Minibinder variants against a GGDEF domain-containing protein

The target is a GGDEF domain-containing protein from Arsenicicoccus, and the sequence shown may be a single domain of it. Its site combines the edge of a beta strand with a largely hydrophobic surface formed by neighbouring strands and helices.

Target sequence: MCEPLHALAYNDTLIGLANRPQLLERLGELLDDPVERSEVALIFVDLDRFKQVNDSSGHHAGNALLREVAARITGVTGPGRLLARLGGDEFAVVASAGIEEATELAGHVHDALARPYGLLDRVHQVGASIGVAVAEPGEPRLAPEELL

Starting minibinder, 81 residues: SPRTFKVPIYKPSTDTPEEMARKIRAIIARINEESPREEHIELLGIEVGPQGADGYININLIIRTASVARVLELMMDVLHA

The binder's first strand pairs with the target's backbone from I130 to E136, while its second helix lies against target L23, L24, L27, L42 and F44. All structures and effects on binding described here are computed predictions, and none is measured. Each round makes replacements in the template, the best design so far, and is compared with it. A "position" always belongs to the binder.

1. What follows from R to Y at position 3, in the first strand, together with H to Y at position 80, in the second helix? Result: Predicted affinity is about the same, and the template stays. Y3 still touches target L31 but loses the hydrogen bond to its backbone, and a hydrogen bond replaces the salt bridge to target D32. Y80 keeps histidine's hydrogen bond to target D46, rests against that residue and also bonds to target E90. Gains and losses may cancel.

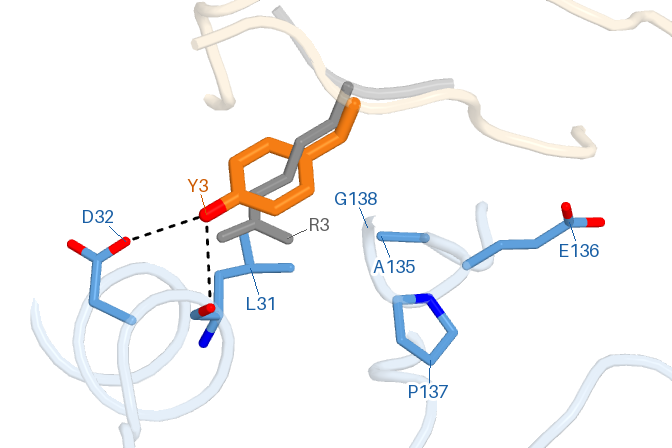
R to Y at position 3 near target L31 and D32, with the old side chain gray, the new one orange and target residues blue. These views use one predicted model apiece and draw its polar contacts as dashes; the discussion ignores those that don't recur across predictions.

2. How does the binder fare with F to W at position 5 and K to A at position 6, both in the first strand? Result: It is predicted to bind more tightly and becomes the template. W5 keeps phenylalanine's contacts with target V134 and A135 and extends to L31 and A133. A6 gives up the salt bridge to target E136 but retains the backbone hydrogen bond with V134. The larger ring plausibly buries more hydrophobic surface, although this round cannot separate the two replacements.

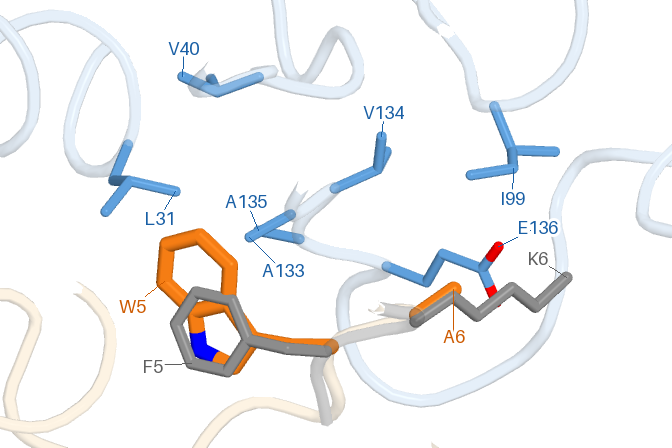
F to W at position 5 and K to A at position 6, with target L31, A133, V134, A135 and E136.

3. What does E to R at position 33, in the first helix, do? Result: Predicted binding hardly moves, so E33 stays. Neither side chain has a lasting contact with the target, which probably explains why reversing the charge matters so little. Elsewhere, binder L72 loses touch with target L42, and binder L79 with target I130, at no evident cost.

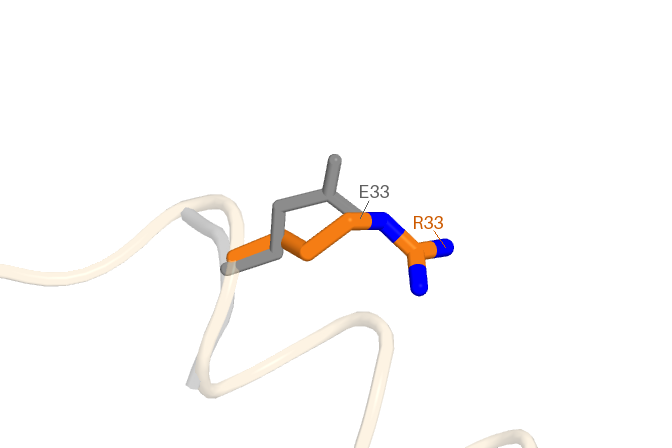
E to R at position 33, with no target residue near enough to be drawn.

4. What happens with V to I at position 68 and L to H at position 79, both in the second helix? Result: The variant is a comparable predicted binder and is not carried forward. I68 adds target L31 to valine's contacts with L24 and L27. H79 sits against target F44, S129 and I130, as leucine does, and hydrogen bonds to the G131 backbone. Losses elsewhere may offset this: binder Y10, M75 and H80 part from target H110, F44 and D46, respectively.

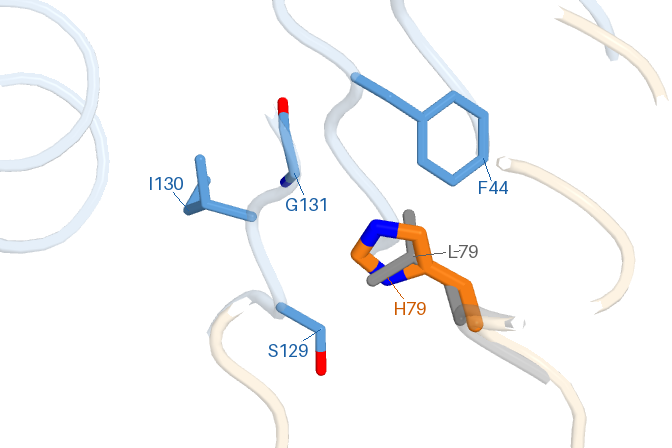
L to H at position 79, with target F44, S129, I130 and G131.

5. What is the effect of V to A at position 68? Result: Predicted affinity holds roughly level, and V68 remains. The shorter alanine reaches target L27 but no longer L24. Binder R3 also stops resting on target L31, and binder Y10 on target H110. Side-chain size at this point on the helix appears to matter little.

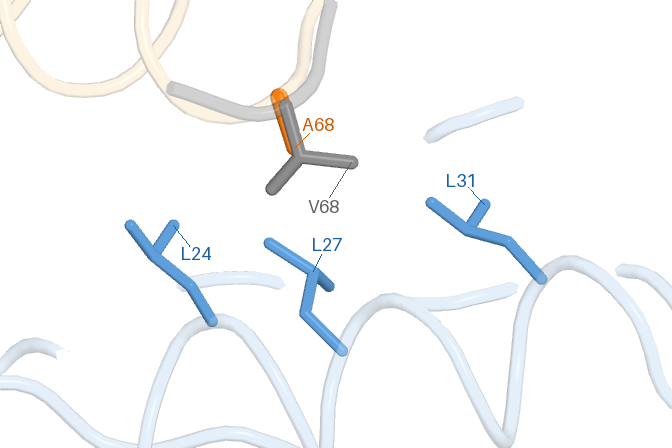
V to A at position 68, with target L24, L27 and L31.

6. What comes of A to K at position 6 with R to K at position 70, in the second helix? Result: There is no clear predicted gain or loss, and the template stands. K6 restores the salt bridge to target E136. R70 lies near the similarly charged target R20, whereas K70 makes no persistent contact. Both changes look electrostatically helpful, yet the pair brings no advantage. Since lysine can return without evident harm, tryptophan is the likelier source of the predicted gain in round 2.

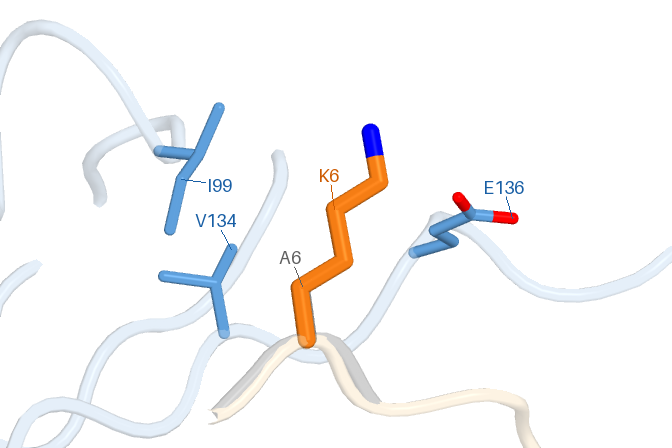
A to K at position 6, with target I99, V134 and E136.

7. How do R to Y at position 3 and I to V at position 9, both in the first strand, affect the design? Result: It is predicted to bind about as tightly as the template, which is retained. Y3 exchanges arginine's polar links to target L31 and D32 for packing against L31, A135 and P137. V9 meets target G131 just as isoleucine does. Nonpolar contact seems able to stand in for the salt bridge at position 3.

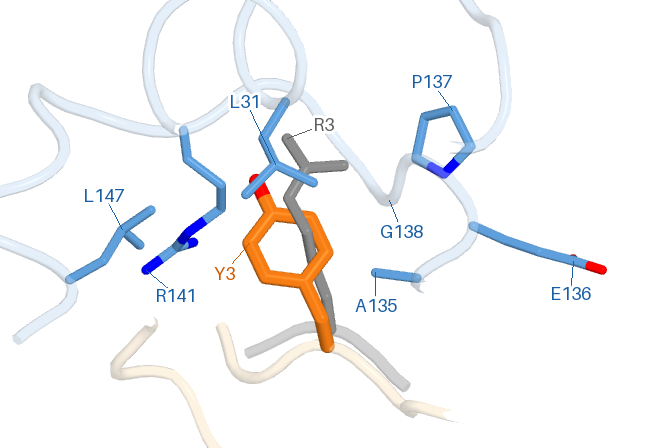
R to Y at position 3, with target L31, A135 and P137.

8. What follows from L to W at position 72 and L to S at position 79, both in the second helix? Result: Predicted affinity falls sharply, and both leucines stay. W72 keeps the contacts with target L23, L42 and F44 and adds R20, L86 and A92, while binder M76 gains target E90. S79 holds on to target F44 but loses S129 and I130. Tryptophan may crowd the interface, or the small polar serine may leave hydrophobic surface poorly covered. Either replacement, or both, could be responsible.

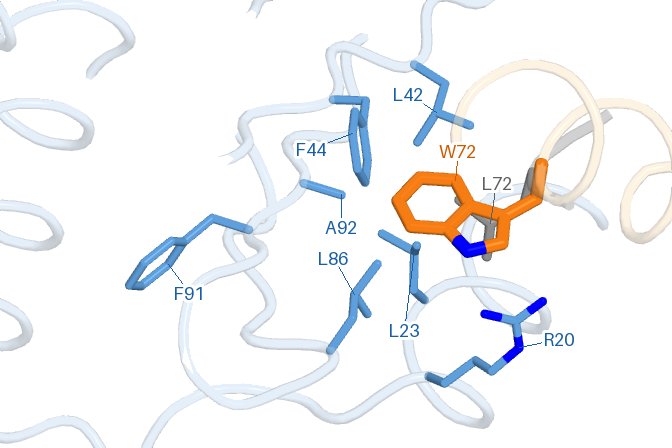
L to W at position 72, with target R20, L23, L42, F44, L86 and A92.

9. What does W to V at position 5 do? Result: The variant is a poorer predicted binder, so W5 is kept. Valine touches target A133 and A135 but loses tryptophan's contacts with L31 and V134. Hydrophobic character alone seems insufficient here: the side chain probably needs enough reach to span from the target's strand to its helix.

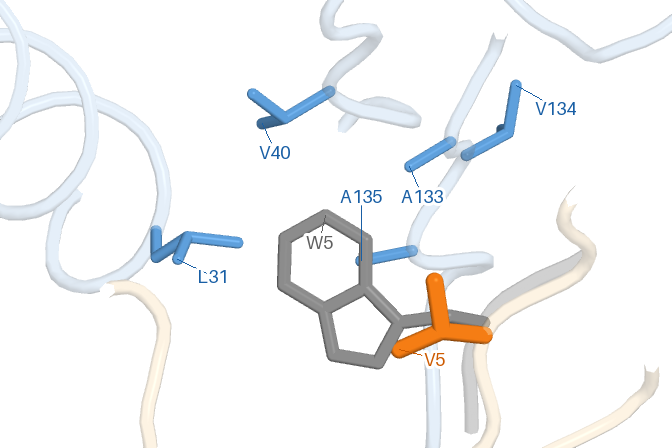
W to V at position 5, with target L31, A133, V134 and A135.

10. What is the effect of L to V at position 79? Result: Predicted affinity rises, and this variant becomes the template. Valine stays against target F44, leaves S129 and I130, and now touches D46. Binder L72 also loses its contact with target L23. A compact hydrophobic side chain may let the helix sit more comfortably, but the contacts alone do not explain the improvement.

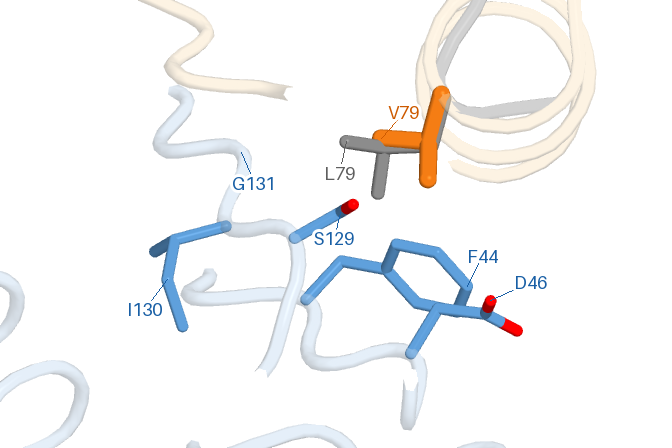
L to V at position 79, with target F44, D46, S129 and I130.

11. How does the binder fare with R to K at position 3? Result: Its predicted affinity is essentially unchanged, and R3 stays. Lysine preserves the positive charge and the packing against target L31, but lacks arginine's hydrogen bond to that residue's backbone. That bond appears to contribute little.

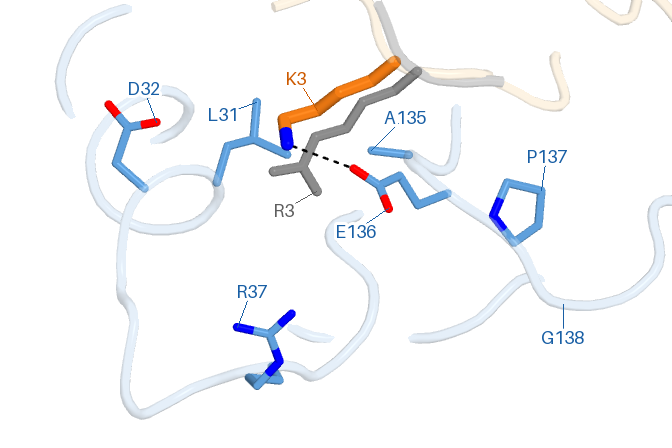
R to K at position 3, with target L31, D32 and A135.

12. What happens with A to V at position 6? Result: The two designs are similar predicted binders, so A6 remains. Valine keeps the backbone hydrogen bond with target V134 and adds contact with I99 and E136. The backbone pairing, which both residues supply, probably matters more than the side chain.

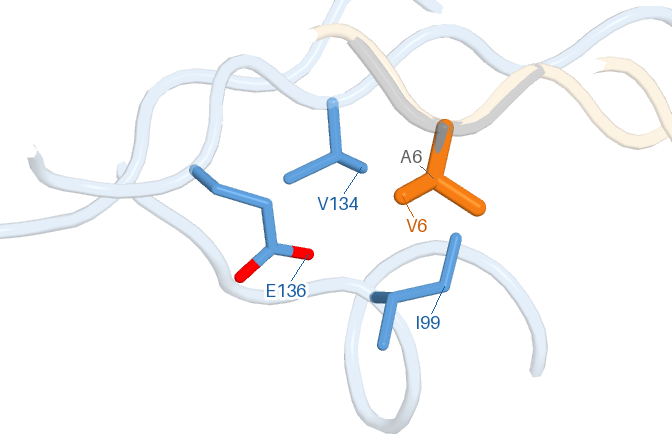
A to V at position 6, with target I99, V134 and E136.

13. What comes of M to F at position 75, in the second helix? Result: The variant is predicted to bind far more weakly, and M75 is retained. Both side chains lie against target L42, F44, G131, V132 and A133, so the list of neighbours does not account for the difference. A likely reason is shape: flexible methionine can mould itself to the sheet, where a rigid ring may fit poorly.

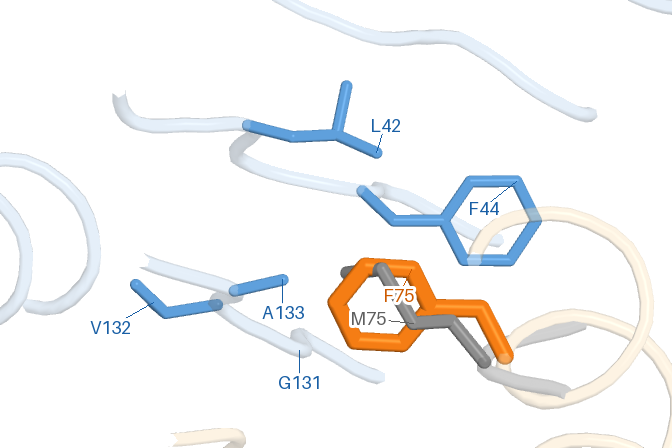
M to F at position 75, with target L42, F44, G131, V132 and A133.

14. What does W to T at position 5 do? Result: It brings a predicted loss, and the template keeps W5. Threonine still meets target A133, V134 and A135 but falls short of L31. A new contact between binder P12 and target D48 does not make up the difference. Valine in round 9 also misses target L31, which supports the idea that reaching this residue matters.

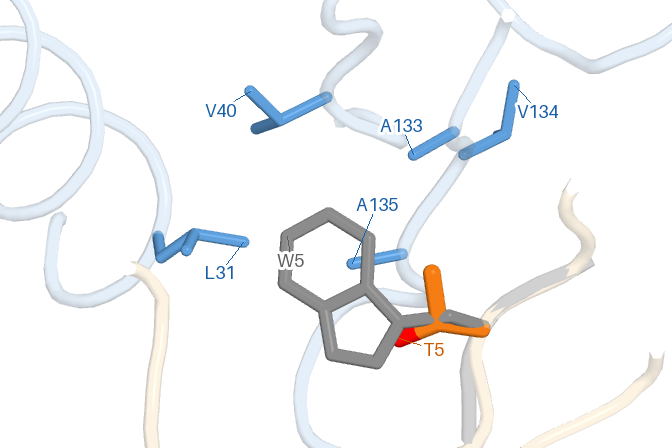
W to T at position 5, with target L31, A133, V134 and A135.

15. How do R to H at position 3 and V to R at position 79 affect the design? Result: It is a much poorer predicted binder, and neither replacement is kept. H3 touches target L31 without the hydrogen bond to its backbone. R79 retains target F44 and D46, forms a salt bridge with D46, and both touches S129 and bonds to its backbone. Meanwhile, binder I9 and Y10 lose their packing on target G131 and H110, and binder Y56 loses its bond to the target A128 backbone. The long arginine may disturb its surroundings. Tolerance at position 3 in other rounds makes R79 the likelier cause, though it is not tested alone.

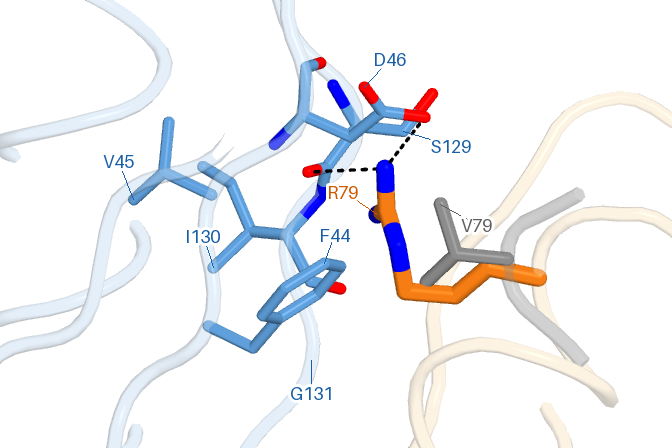
V to R at position 79, with target F44, D46 and S129.

16. What is the effect of V to I at position 7, in the first strand? Result: Predicted binding stays about level, and V7 remains. Either side chain rests against target A133. Isoleucine's extra carbon finds no new partner, which fits the lack of change.

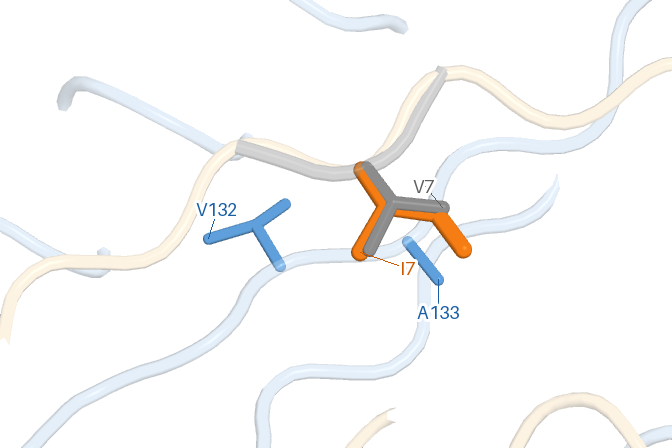
V to I at position 7, with target V132 and A133.

17. What happens with A to L at position 6? Result: No appreciable change in affinity is predicted, and the template stands. Leucine maintains the backbone pairing with target V134 and reaches I99, while binder P12 picks up target D48. As with valine, added hydrophobic contact from this position seems to count for little.

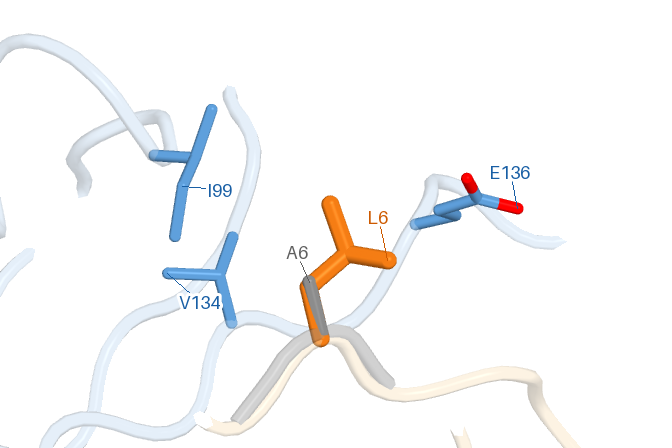
A to L at position 6, with target I99, V134 and E136.

18. How does the binder fare with R to K at position 70 alone? Result: It is predicted to bind about equally well, so R70 stays. Lysine removes the close approach to the positively charged target R20 and forms no stable contact of its own. Together with round 6, this suggests that any repulsion between the arginines is mild.

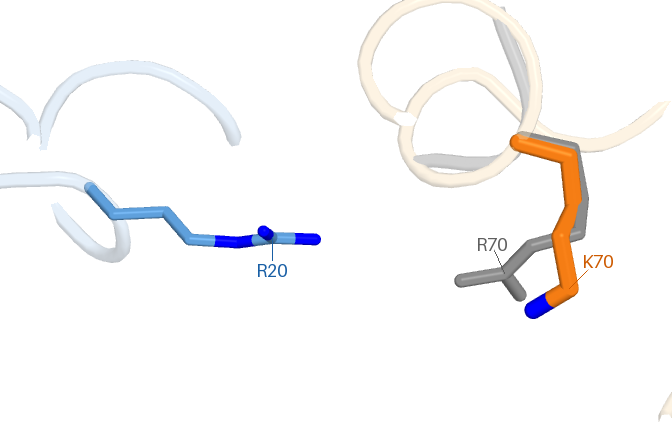
R to K at position 70, with target R20.

19. What follows from R to I at position 3 and Y to F at position 10, both in the first strand? Result: Predicted affinity is much the same, leaving the template unchanged. I3 rests on target L31 and A135, without arginine's hydrogen bond. F10 keeps the backbone pairing with target I130 but loses contact with H110, which now hydrogen bonds to binder Y56. The hydroxyl of Y10 appears dispensable, at least in this combination.

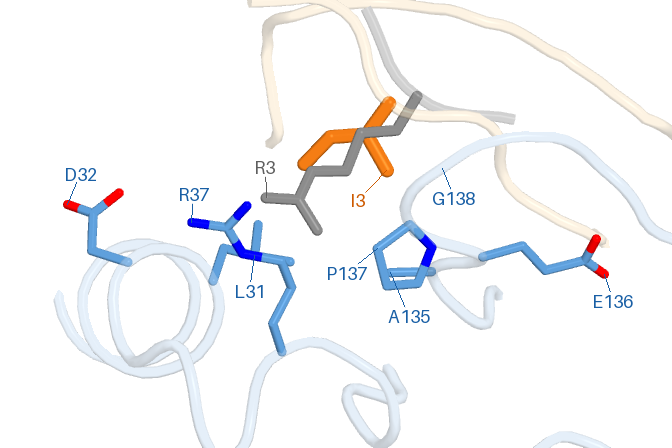
R to I at position 3, with target L31, D32 and A135.

The best design in the series is the template from round 10, which is predicted to bind far more tightly than the start and has a confidently modelled interface. It carries F to W at position 5, K to A at position 6 and L to V at position 79.

Final sequence: SPRTWAVPIYKPSTDTPEEMARKIRAIIARINEESPREEHIELLGIEVGPQGADGYININLIIRTASVARVLELMMDVVHA

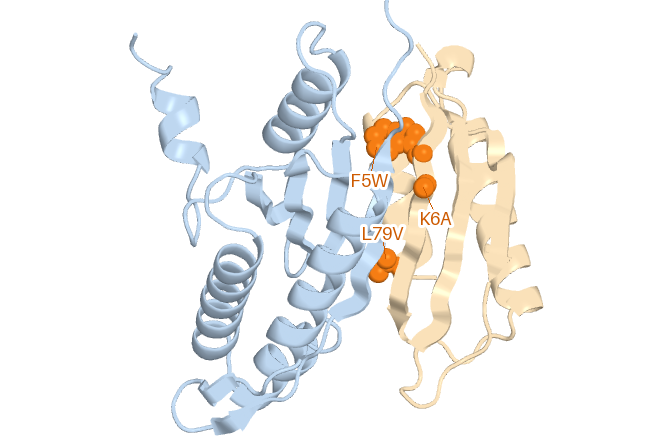
The whole final complex, with the target pale blue, the binder pale orange and the side chains that differ from the start as orange spheres.

The predictions favor a binder that pairs a strand with the target's sheet and lays a hydrophobic helix beside it. Positions 4, 6, 8 and 10 supply backbone hydrogen bonds to target E136, V134, V132 and I130. Position 5 does best with a large aromatic side chain, with tryptophan reaching from target A133 to L31. On the helix, the favored residues are flexible methionine at position 75 and compact, hydrophobic valine at position 79, both against target F44. Leucine at position 72 adds to this face, and binder Y56 and H80 hydrogen bond to the acidic target residues at its edge.

The predictions argue against valine or threonine at position 5, phenylalanine at position 75, and the binder combinations W72 with S79 and H3 with R79. They are largely indifferent to the other replacements tried at position 3, and to those at positions 6, 7, 9, 10, 33, 68, 70 and 80. Overall, they appear to reward a good fit at the hydrophobic centre more than extra contacts or salt bridges around it.